Side-chain swaps in an antibody Fv directed at an Ig-like domain

The target was an Ig-like domain-containing protein, represented by a sequence that may cover only one of its domains. The site lay mainly on beta strands and their adjoining loops, where exposed backbone ran among hydrophobic, small polar and acidic side chains.

Target sequence: MVWVEEHTGDGGVASGGAWDKLPTILTVACEGGGDVQVTMQSQGTEVAAFSVGCPAGTAGTGSVAMEAGIVRPGSFTITVDASSQNVRWSLTVTQPE

Starting Fv: VH: QVQLVQSGAEVKKPGASVKVSCKASGYTYKAYFMNWMRQAPGQGLEWMGWILSYDDLTTYADKFQGRVTFTLDTSISTAYMELSRLRSDDTAVYYCARQPNGRHNGPLAYWGQGTLVTVSS VL: DVVMTQSPLSLPVTLGQPASISCRSSQSVSGHKLNASLHWYLQKPGQSPQLLIYLASNRFSGVPDRFSGSGSGTDFTLKISRVEAEDVGVYYCMQNFFQPATFGQGTKLEIK

Computed backbone of the complex, before any changes:
Amino acid sequence: MVWVEEHTGDGGVASGGAWDKLPTILTVACEGGGDVQVTMQSQGTEVAAFSVGCPAGTAGTGSVAMEAGIVRPGSFTITVDASSQNVRWSLTVTQPE
Amino acid sequence: QVQLVQSGAEVKKPGASVKVSCKASGYTYKAYFMNWMRQAPGQGLEWMGWILSYDDLTTYADKFQGRVTFTLDTSISTAYMELSRLRSDDTAVYYCARQPNGRHNGPLAYWGQGTLVTVSS
Amino acid sequence: DVVMTQSPLSLPVTLGQPASISCRSSQSVSGHKLNASLHWYLQKPGQSPQLLIYLASNRFSGVPDRFSGSGSGTDFTLKISRVEAEDVGVYYCMQNFFQPATFGQGTKLEIK
Repeated sequence: MVWVEEHTGDGGVASGGAWDKLPTILTVACEGGGDVQVTMQSQGTEVAAFSVGCPAGTAGTGSVAMEAGIVRPGSFTITVDASSQNVRWSLTVTQPE
Repeated sequence: QVQLVQSGAEVKKPGASVKVSCKASGYTYKAYFMNWMRQAPGQGLEWMGWILSYDDLTTYADKFQGRVTFTLDTSISTAYMELSRLRSDDTAVYYCARQPNGRHNGPLAYWGQGTLVTVSS
Repeated sequence: DVVMTQSPLSLPVTLGQPASISCRSSQSVSGHKLNASLHWYLQKPGQSPQLLIYLASNRFSGVPDRFSGSGSGTDFTLKISRVEAEDVGVYYCMQNFFQPATFGQGTKLEIK
């Protein structure tokens, strides 16, 4: 449902269309040395916060799985706080059936 | 409140496969990562990988890639680890363990009792 | 892979005395927000590992307050203020900031 293919440094995304009847999986990949801090807000409530280590020579990955009902229907925002401007990251949000 | 109960000890010959089960109870069906570790006799702990409860997404440590398979049967709340082409140095206690929530880098708060797998001719 | 190095590997301690165990990682396992994914476990003889300290410094529920953890980046310490007989076993540090998750070699604590 959300796909950020590549971004460098701090960033974020806002999207709509979340369902409260499905689980939500947020996955981040990053590289370039350092780390990213990722937060997700649903209807003004923080529903996820985690960090992903970003190796210099390979991609690091991290995921958070949220049970159905945690993400409320409609819009949400995700904020990515990178440890440096050289960190590159990608992000997906899915609600698998 | 979560309890992880593993299948009983196994004795296998080299070249065989083993499938260890890990049944979760005392809880609701929640999103989680089931981790698998092993410990050879008198040795330290070694992480083998994890499986995500919803999407069958798996990660295997490189050492086990191609020989290990993690699966889930959500209808009976049971995770499985299958290790093939067994060697004598696969003799170990195998553990399942999971975080208290759905964070991949959280602590392993809940552990199974361990399953001894002995590989000998 | 991140190598976790524990010191000492064998730790004989007199009852009632303090004990300290070091864990060093080959690269930082803390994010820039000081959120280390570093956890400590105790494996008592014949038992599964049990969680003691998570995220470097937080005691898990039911763990006595004589256990404390500290550190960030690459250097972490577990301390026991007064060792009791029930503290005997092997202590492991673990990082899961990077995949694969890795454990230290273990520190065997014994009463001398």

All structures and effects on binding described here were computed by structure prediction, and none was measured in a laboratory. Numbering is sequential along each chain and follows no antibody scheme. Binder residues carry the prefix VH or VL, and residues without one belong to the target. Each variant was made from the running best and compared with it.

VH H104L, in CDR-H3, was predicted to bind better than the starting design and became the running best. The histidine had rested against G62 and hydrogen-bonded to the backbone of S63. Leucine gave up those contacts but kept the main-chain pairing with S63 and laid its side chain against that residue, while VH F33 gained contact with A65. A better fit along the strand may have outweighed the lost bond.

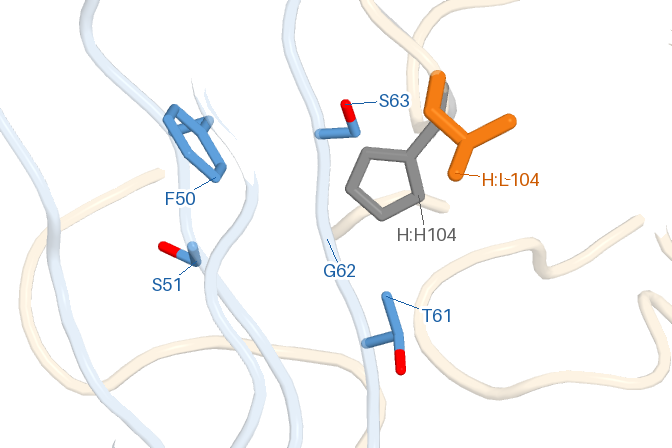
VH H104L near G62 and S63, with the old side chain in gray, the new one in orange and target residues in blue. Only one of the repeated predictions is pictured each time, with dashes for its possible hydrogen bonds; the discussion ignores those that don't recur across predictions.

VL K33N, in CDR-L1, ranked worse and was set aside. Both side chains lay against Q37, but the lysine's salt bridge to D81 became a hydrogen bond from a neutral amide. A new contact between VL L34 and S51 did not compensate, suggesting that positive charge was useful beside this aspartate.

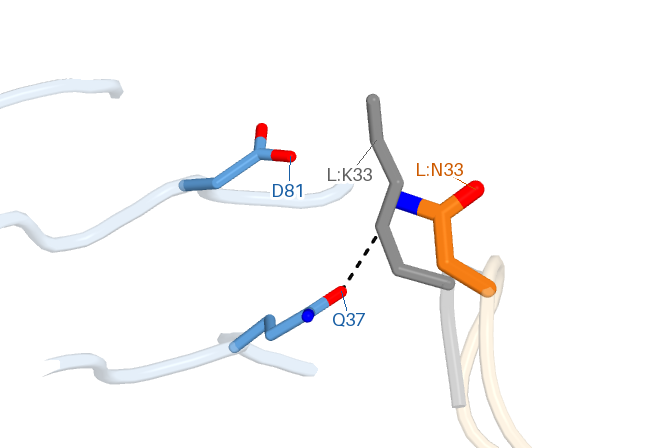
VL K33N beside Q37 and D81.

At the neighbouring position, VL H32I was predicted to bind far more weakly. The histidine had hydrogen-bonded to D35 and D81 while nestling against them, A82 and S83. With isoleucine, the Fv could not be placed reliably on the target. A branched hydrocarbon offers carboxylates no hydrogen bonds, which was a plausible cause.

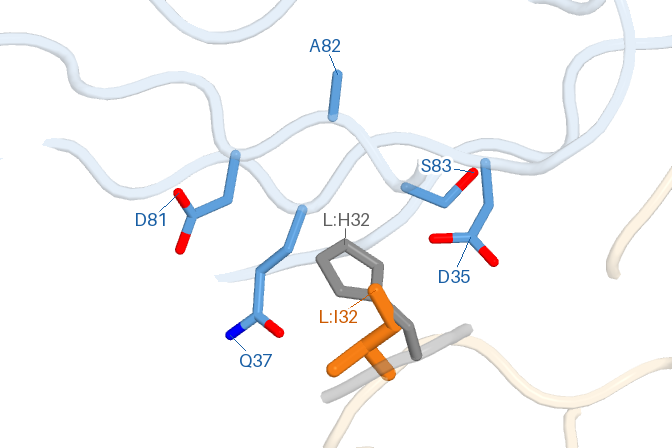
VL H32I with D35, D81, A82 and S83.

The CDR-H1 swap VH Y29K ranked far worse. Tyrosine had lain across E67 and I70, whereas the lysine variant yielded no dependable model of the complex. Although lysine could in principle pair with the glutamate, this loop appeared to prefer the broad surface of a ring.

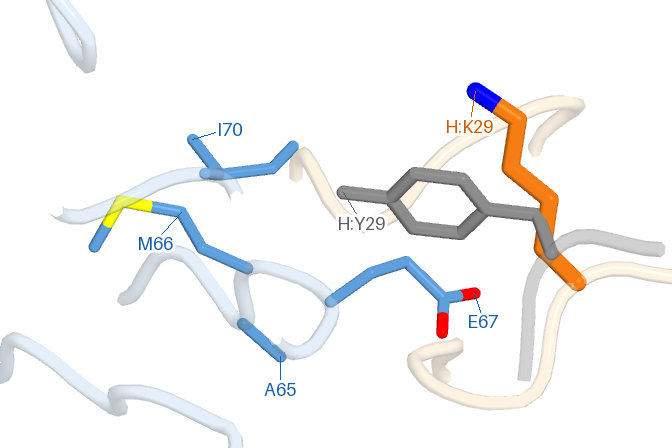
VH Y29K near E67 and I70.

VL H32S was predicted to bind far worse than the running best, and its binding arrangement was uncertain. Serine can form hydrogen bonds, but it was probably too short to span D35 and D81 as histidine had. Polarity alone did not seem sufficient.

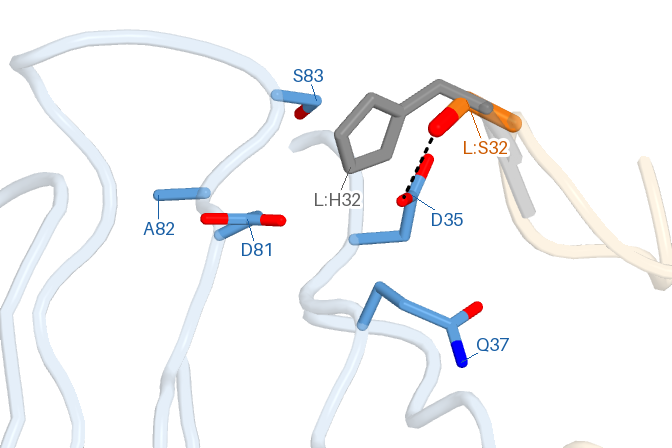
VL H32S with D35, Q37 and D81.

VL H32K also ranked far worse, again without a trustworthy placement. A positive charge might have been expected to suit the aspartates, but a flexible lysine presumably could not reproduce the flat shape and hydrogen-bond geometry of the imidazole. The running best still carried only VH H104L.

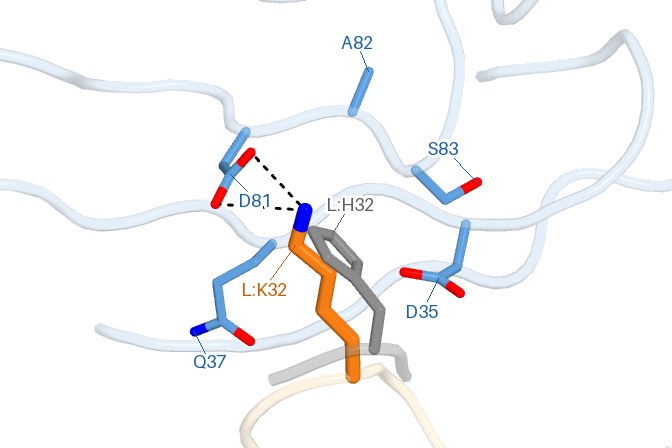
VL H32K near D35, D81 and S83.

With VH R103Y, in CDR-H3, the Fv was predicted to bind far more tightly, and the swap was carried forward. Arginine had supplied a hydrogen bond to the backbone of A49. Tyrosine preserved such a bond and also settled against F50 and V64. Covering these hydrophobic side chains probably explained the gain, which came even though VH F33 lost its contact with A65.

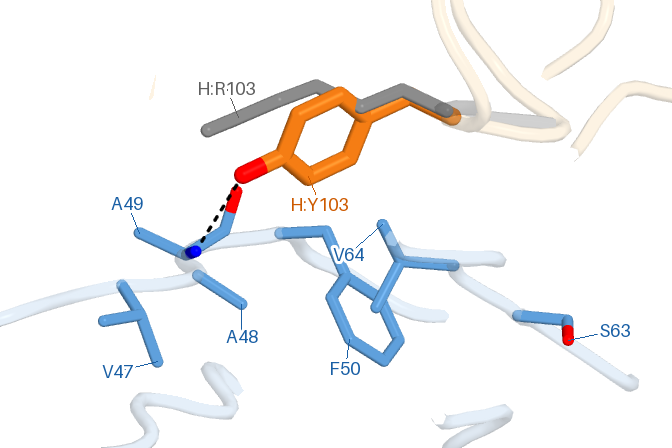
VH R103Y with A49, F50 and V64.

VH Y103P ranked worse, so tyrosine stayed. Proline still met F50 but lost V64 and the bond to A49. The surroundings shifted too: VH A31 gained a backbone hydrogen bond to E67 and VH F33 met S63 and V64, while packing lapsed between VH Y29 and I70, VH A31 and M66, and VH L104 and S63. The small, rigid ring apparently replaced only part of what tyrosine provided.

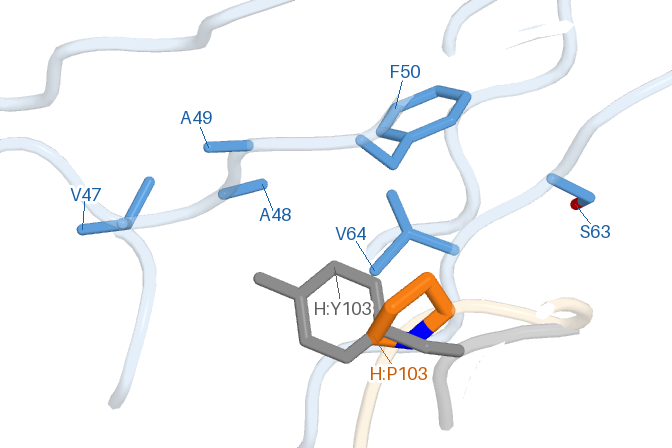
VH Y103P beside A49, F50 and V64.

In CDR-H2, VH Y54I was predicted to bind better and joined the running best. Tyrosine had leaned on P23 and P96, whereas isoleucine kept P23 and exchanged P96 for I25. A compact aliphatic side chain seemed better matched to the nonpolar surface around I25.

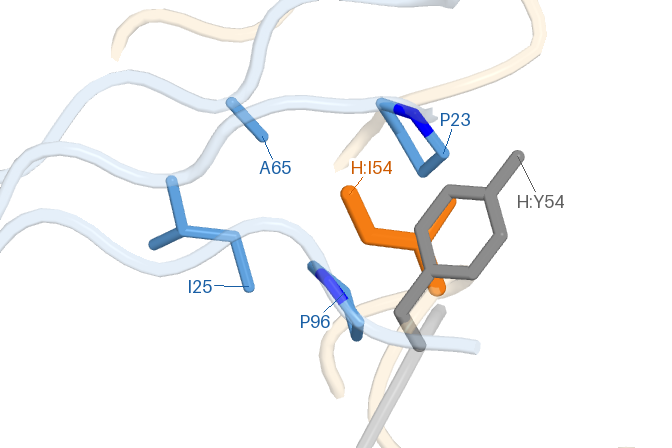
VH Y54I among P23, I25, A65 and P96.

VH L104N left the ranking essentially unchanged, and leucine was retained. Asparagine kept both the main-chain pairing and the packing with S63, adding a hydrogen bond to its backbone for no evident benefit. Hydrophobicity was therefore unlikely to explain leucine's advantage over histidine. What leucine and asparagine shared was a similar size and a close fit against S63.

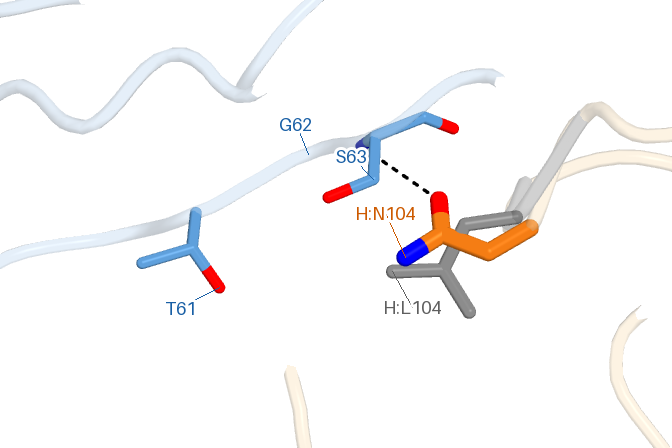
VH L104N alongside T61, G62 and S63.

VL L34G, in CDR-L1, ranked better and was kept. Leucine had pressed against Q37 and F50, while glycine only grazed Q37 and S51. Its neighbours, however, engaged D81 more fully: VL H32 gained a hydrogen bond to its backbone, and VL K33 packed against it. Removing bulk, or freeing the main chain, may have let the loop settle closer to the aspartate.

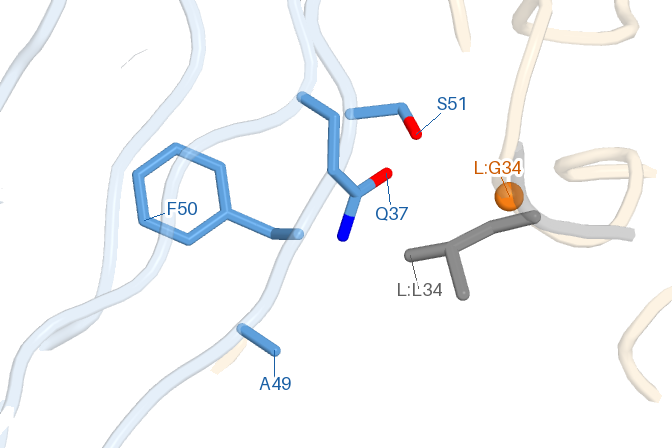
VL L34G with Q37, F50 and S51.

The CDR-H1 variant VH F33H was predicted to bind far more weakly and was dropped. Phenylalanine had by now only brushed S63 and A65, and histidine formed a hydrogen bond to the S63 backbone. However, VH Y29 lost its bond to the E67 backbone, VH L104 shifted its packing from S63 to G62, and VL H32 parted from V36, although VL F97 reached D35. The new bond seemed to come at the cost of a wider disturbance.

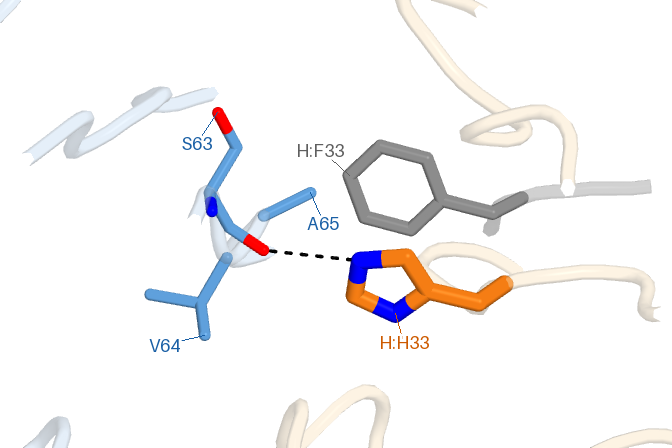
VH F33H next to S63, V64 and A65.

VH I54Y, which restored the starting residue, ranked worse. Isoleucine had been touching P23, I25 and A65. Tyrosine returned to P23 and P96, and VH D55 also lost contact with I25. The preference for isoleucine thus held with VL G34 present, supporting the idea that I25 was a more useful partner than P96.

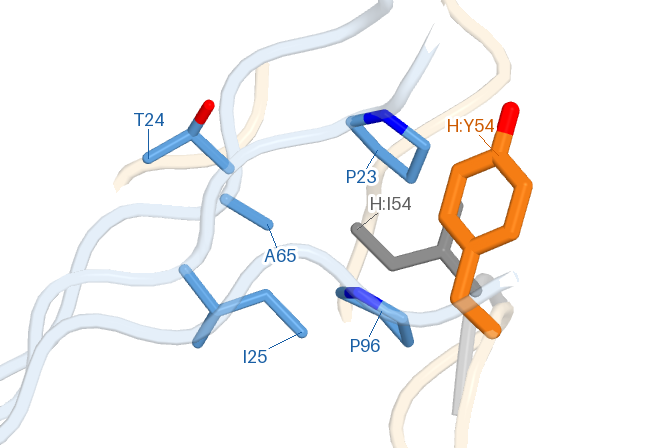
VH I54Y with P23, I25, A65 and P96.

Weaker binding was predicted for VH Y29F, which was not kept. Without the hydroxyl, the ring stayed against E67 but lost both the hydrogen bond to its backbone and the contact with I70. VH A31 also left M66, and VL H32 lost its bond to the D81 backbone. Taken with the lysine variant, this suggested that both ring and hydroxyl contributed.

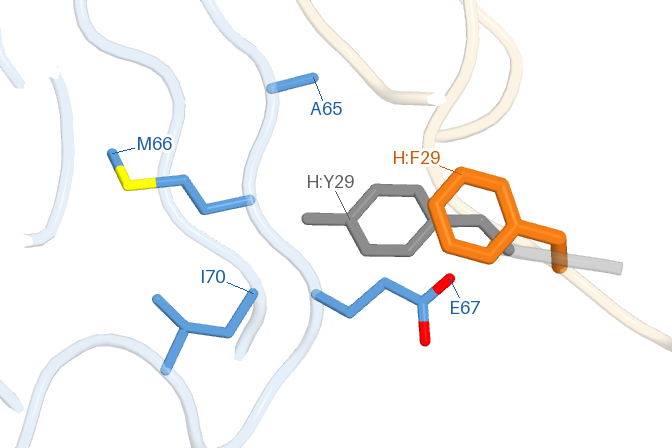
VH Y29F near M66, E67 and I70.

VL H32N ranked far worse than the running best. Asparagine retained only the hydrogen bond from its own backbone to D35, losing the histidine's side-chain bonds and its packing across D35, V36, D81, A82 and S83. VH N105 also lost its bond to the S51 backbone. As with isoleucine, serine and lysine, the likely deficit was a ring able to pack and hydrogen-bond at once.

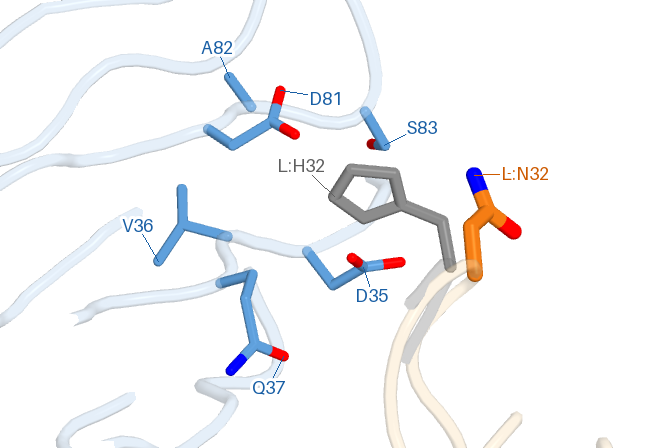
VL H32N with D35, V36, D81, A82 and S83.

In CDR-H1, VH A31D was predicted to bind far worse, so alanine remained. It had fitted against A65, M66 and E67, whereas aspartate found no consistent partner. VH Y29 lost its bond to E67 and its contact with I70, and VH K30 lost its backbone bond to E67. A new contact between VL F97 and D35 did not offset this. Added bulk and repulsion from E67 probably displaced the loop.

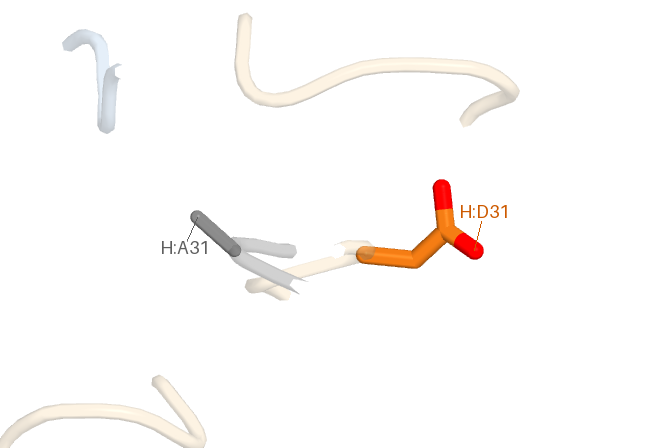
VH A31D, with the old binder laid onto the new pose and no target residue near enough to be drawn.

VL G31H, in CDR-L1, ranked far worse and was discarded. Glycine had scarcely reached D35 and S51, while histidine lay against both and against Q37, to which it also hydrogen-bonded. Yet VL H32 lost V36 and its bond to the D81 backbone, and VH N105 lost its bond to the S51 backbone. The added ring apparently crowded out interactions worth more than its own.

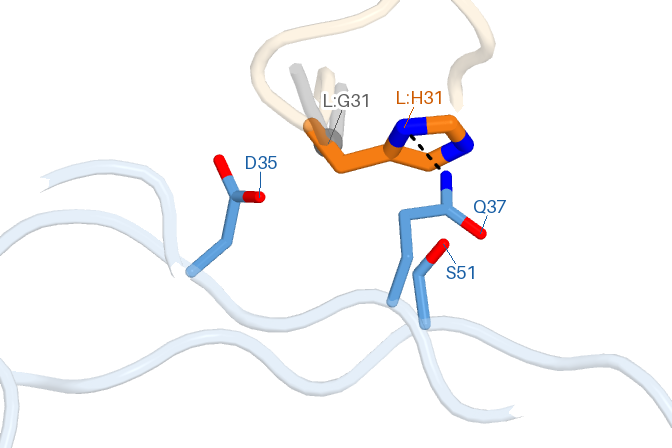
VL G31H beside D35, Q37 and S51.

The best design overall combined VH Y54I/R103Y/H104L with VL L34G. It was predicted to bind far better than the start, and its interface was modelled with confidence.

Final Fv: VH: QVQLVQSGAEVKKPGASVKVSCKASGYTYKAYFMNWMRQAPGQGLEWMGWILSIDDLTTYADKFQGRVTFTLDTSISTAYMELSRLRSDDTAVYYCARQPNGYLNGPLAYWGQGTLVTVSS VL: DVVMTQSPLSLPVTLGQPASISCRSSQSVSGHKGNASLHWYLQKPGQSPQLLIYLASNRFSGVPDRFSGSGSGTDFTLKISRVEAEDVGVYYCMQNFFQPATFGQGTKLEIK

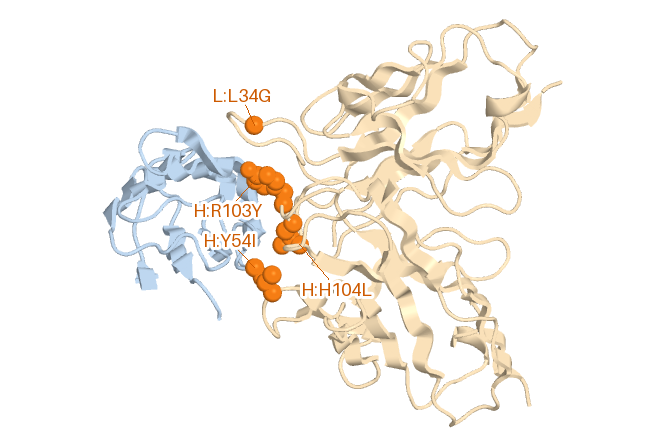
The whole final complex, with the target in pale blue, the binder in pale orange and side chains that differ from the start as orange spheres.

Taken together, the predictions favored a CDR-H3 that bonded to exposed strand backbone, with VH G102 and VH L104 pairing with A65 and S63, and VH N105 reaching S51. Tyrosine was preferred at VH 103, where it combined a bond to A49 with cover for F50 and V64, while leucine and asparagine served about equally at VH 104. The acidic patch of D35 and D81 favored histidine at VL 32 and a positive charge at VL 33. Elsewhere, the preferences were an aliphatic side chain at VH 54 against P23 and I25, tyrosine at VH 29 against E67 and I70, and a small, uncharged residue at VH 31.

The predictions argued against replacing VL H32, placing an acid beside E67, putting histidine in place of VH F33, or having bulky side chains at VL 31 and VL 34, where glycine ranked better. On this target, a new hydrogen bond was expected to be a poor trade when it unsettled the contacts around it.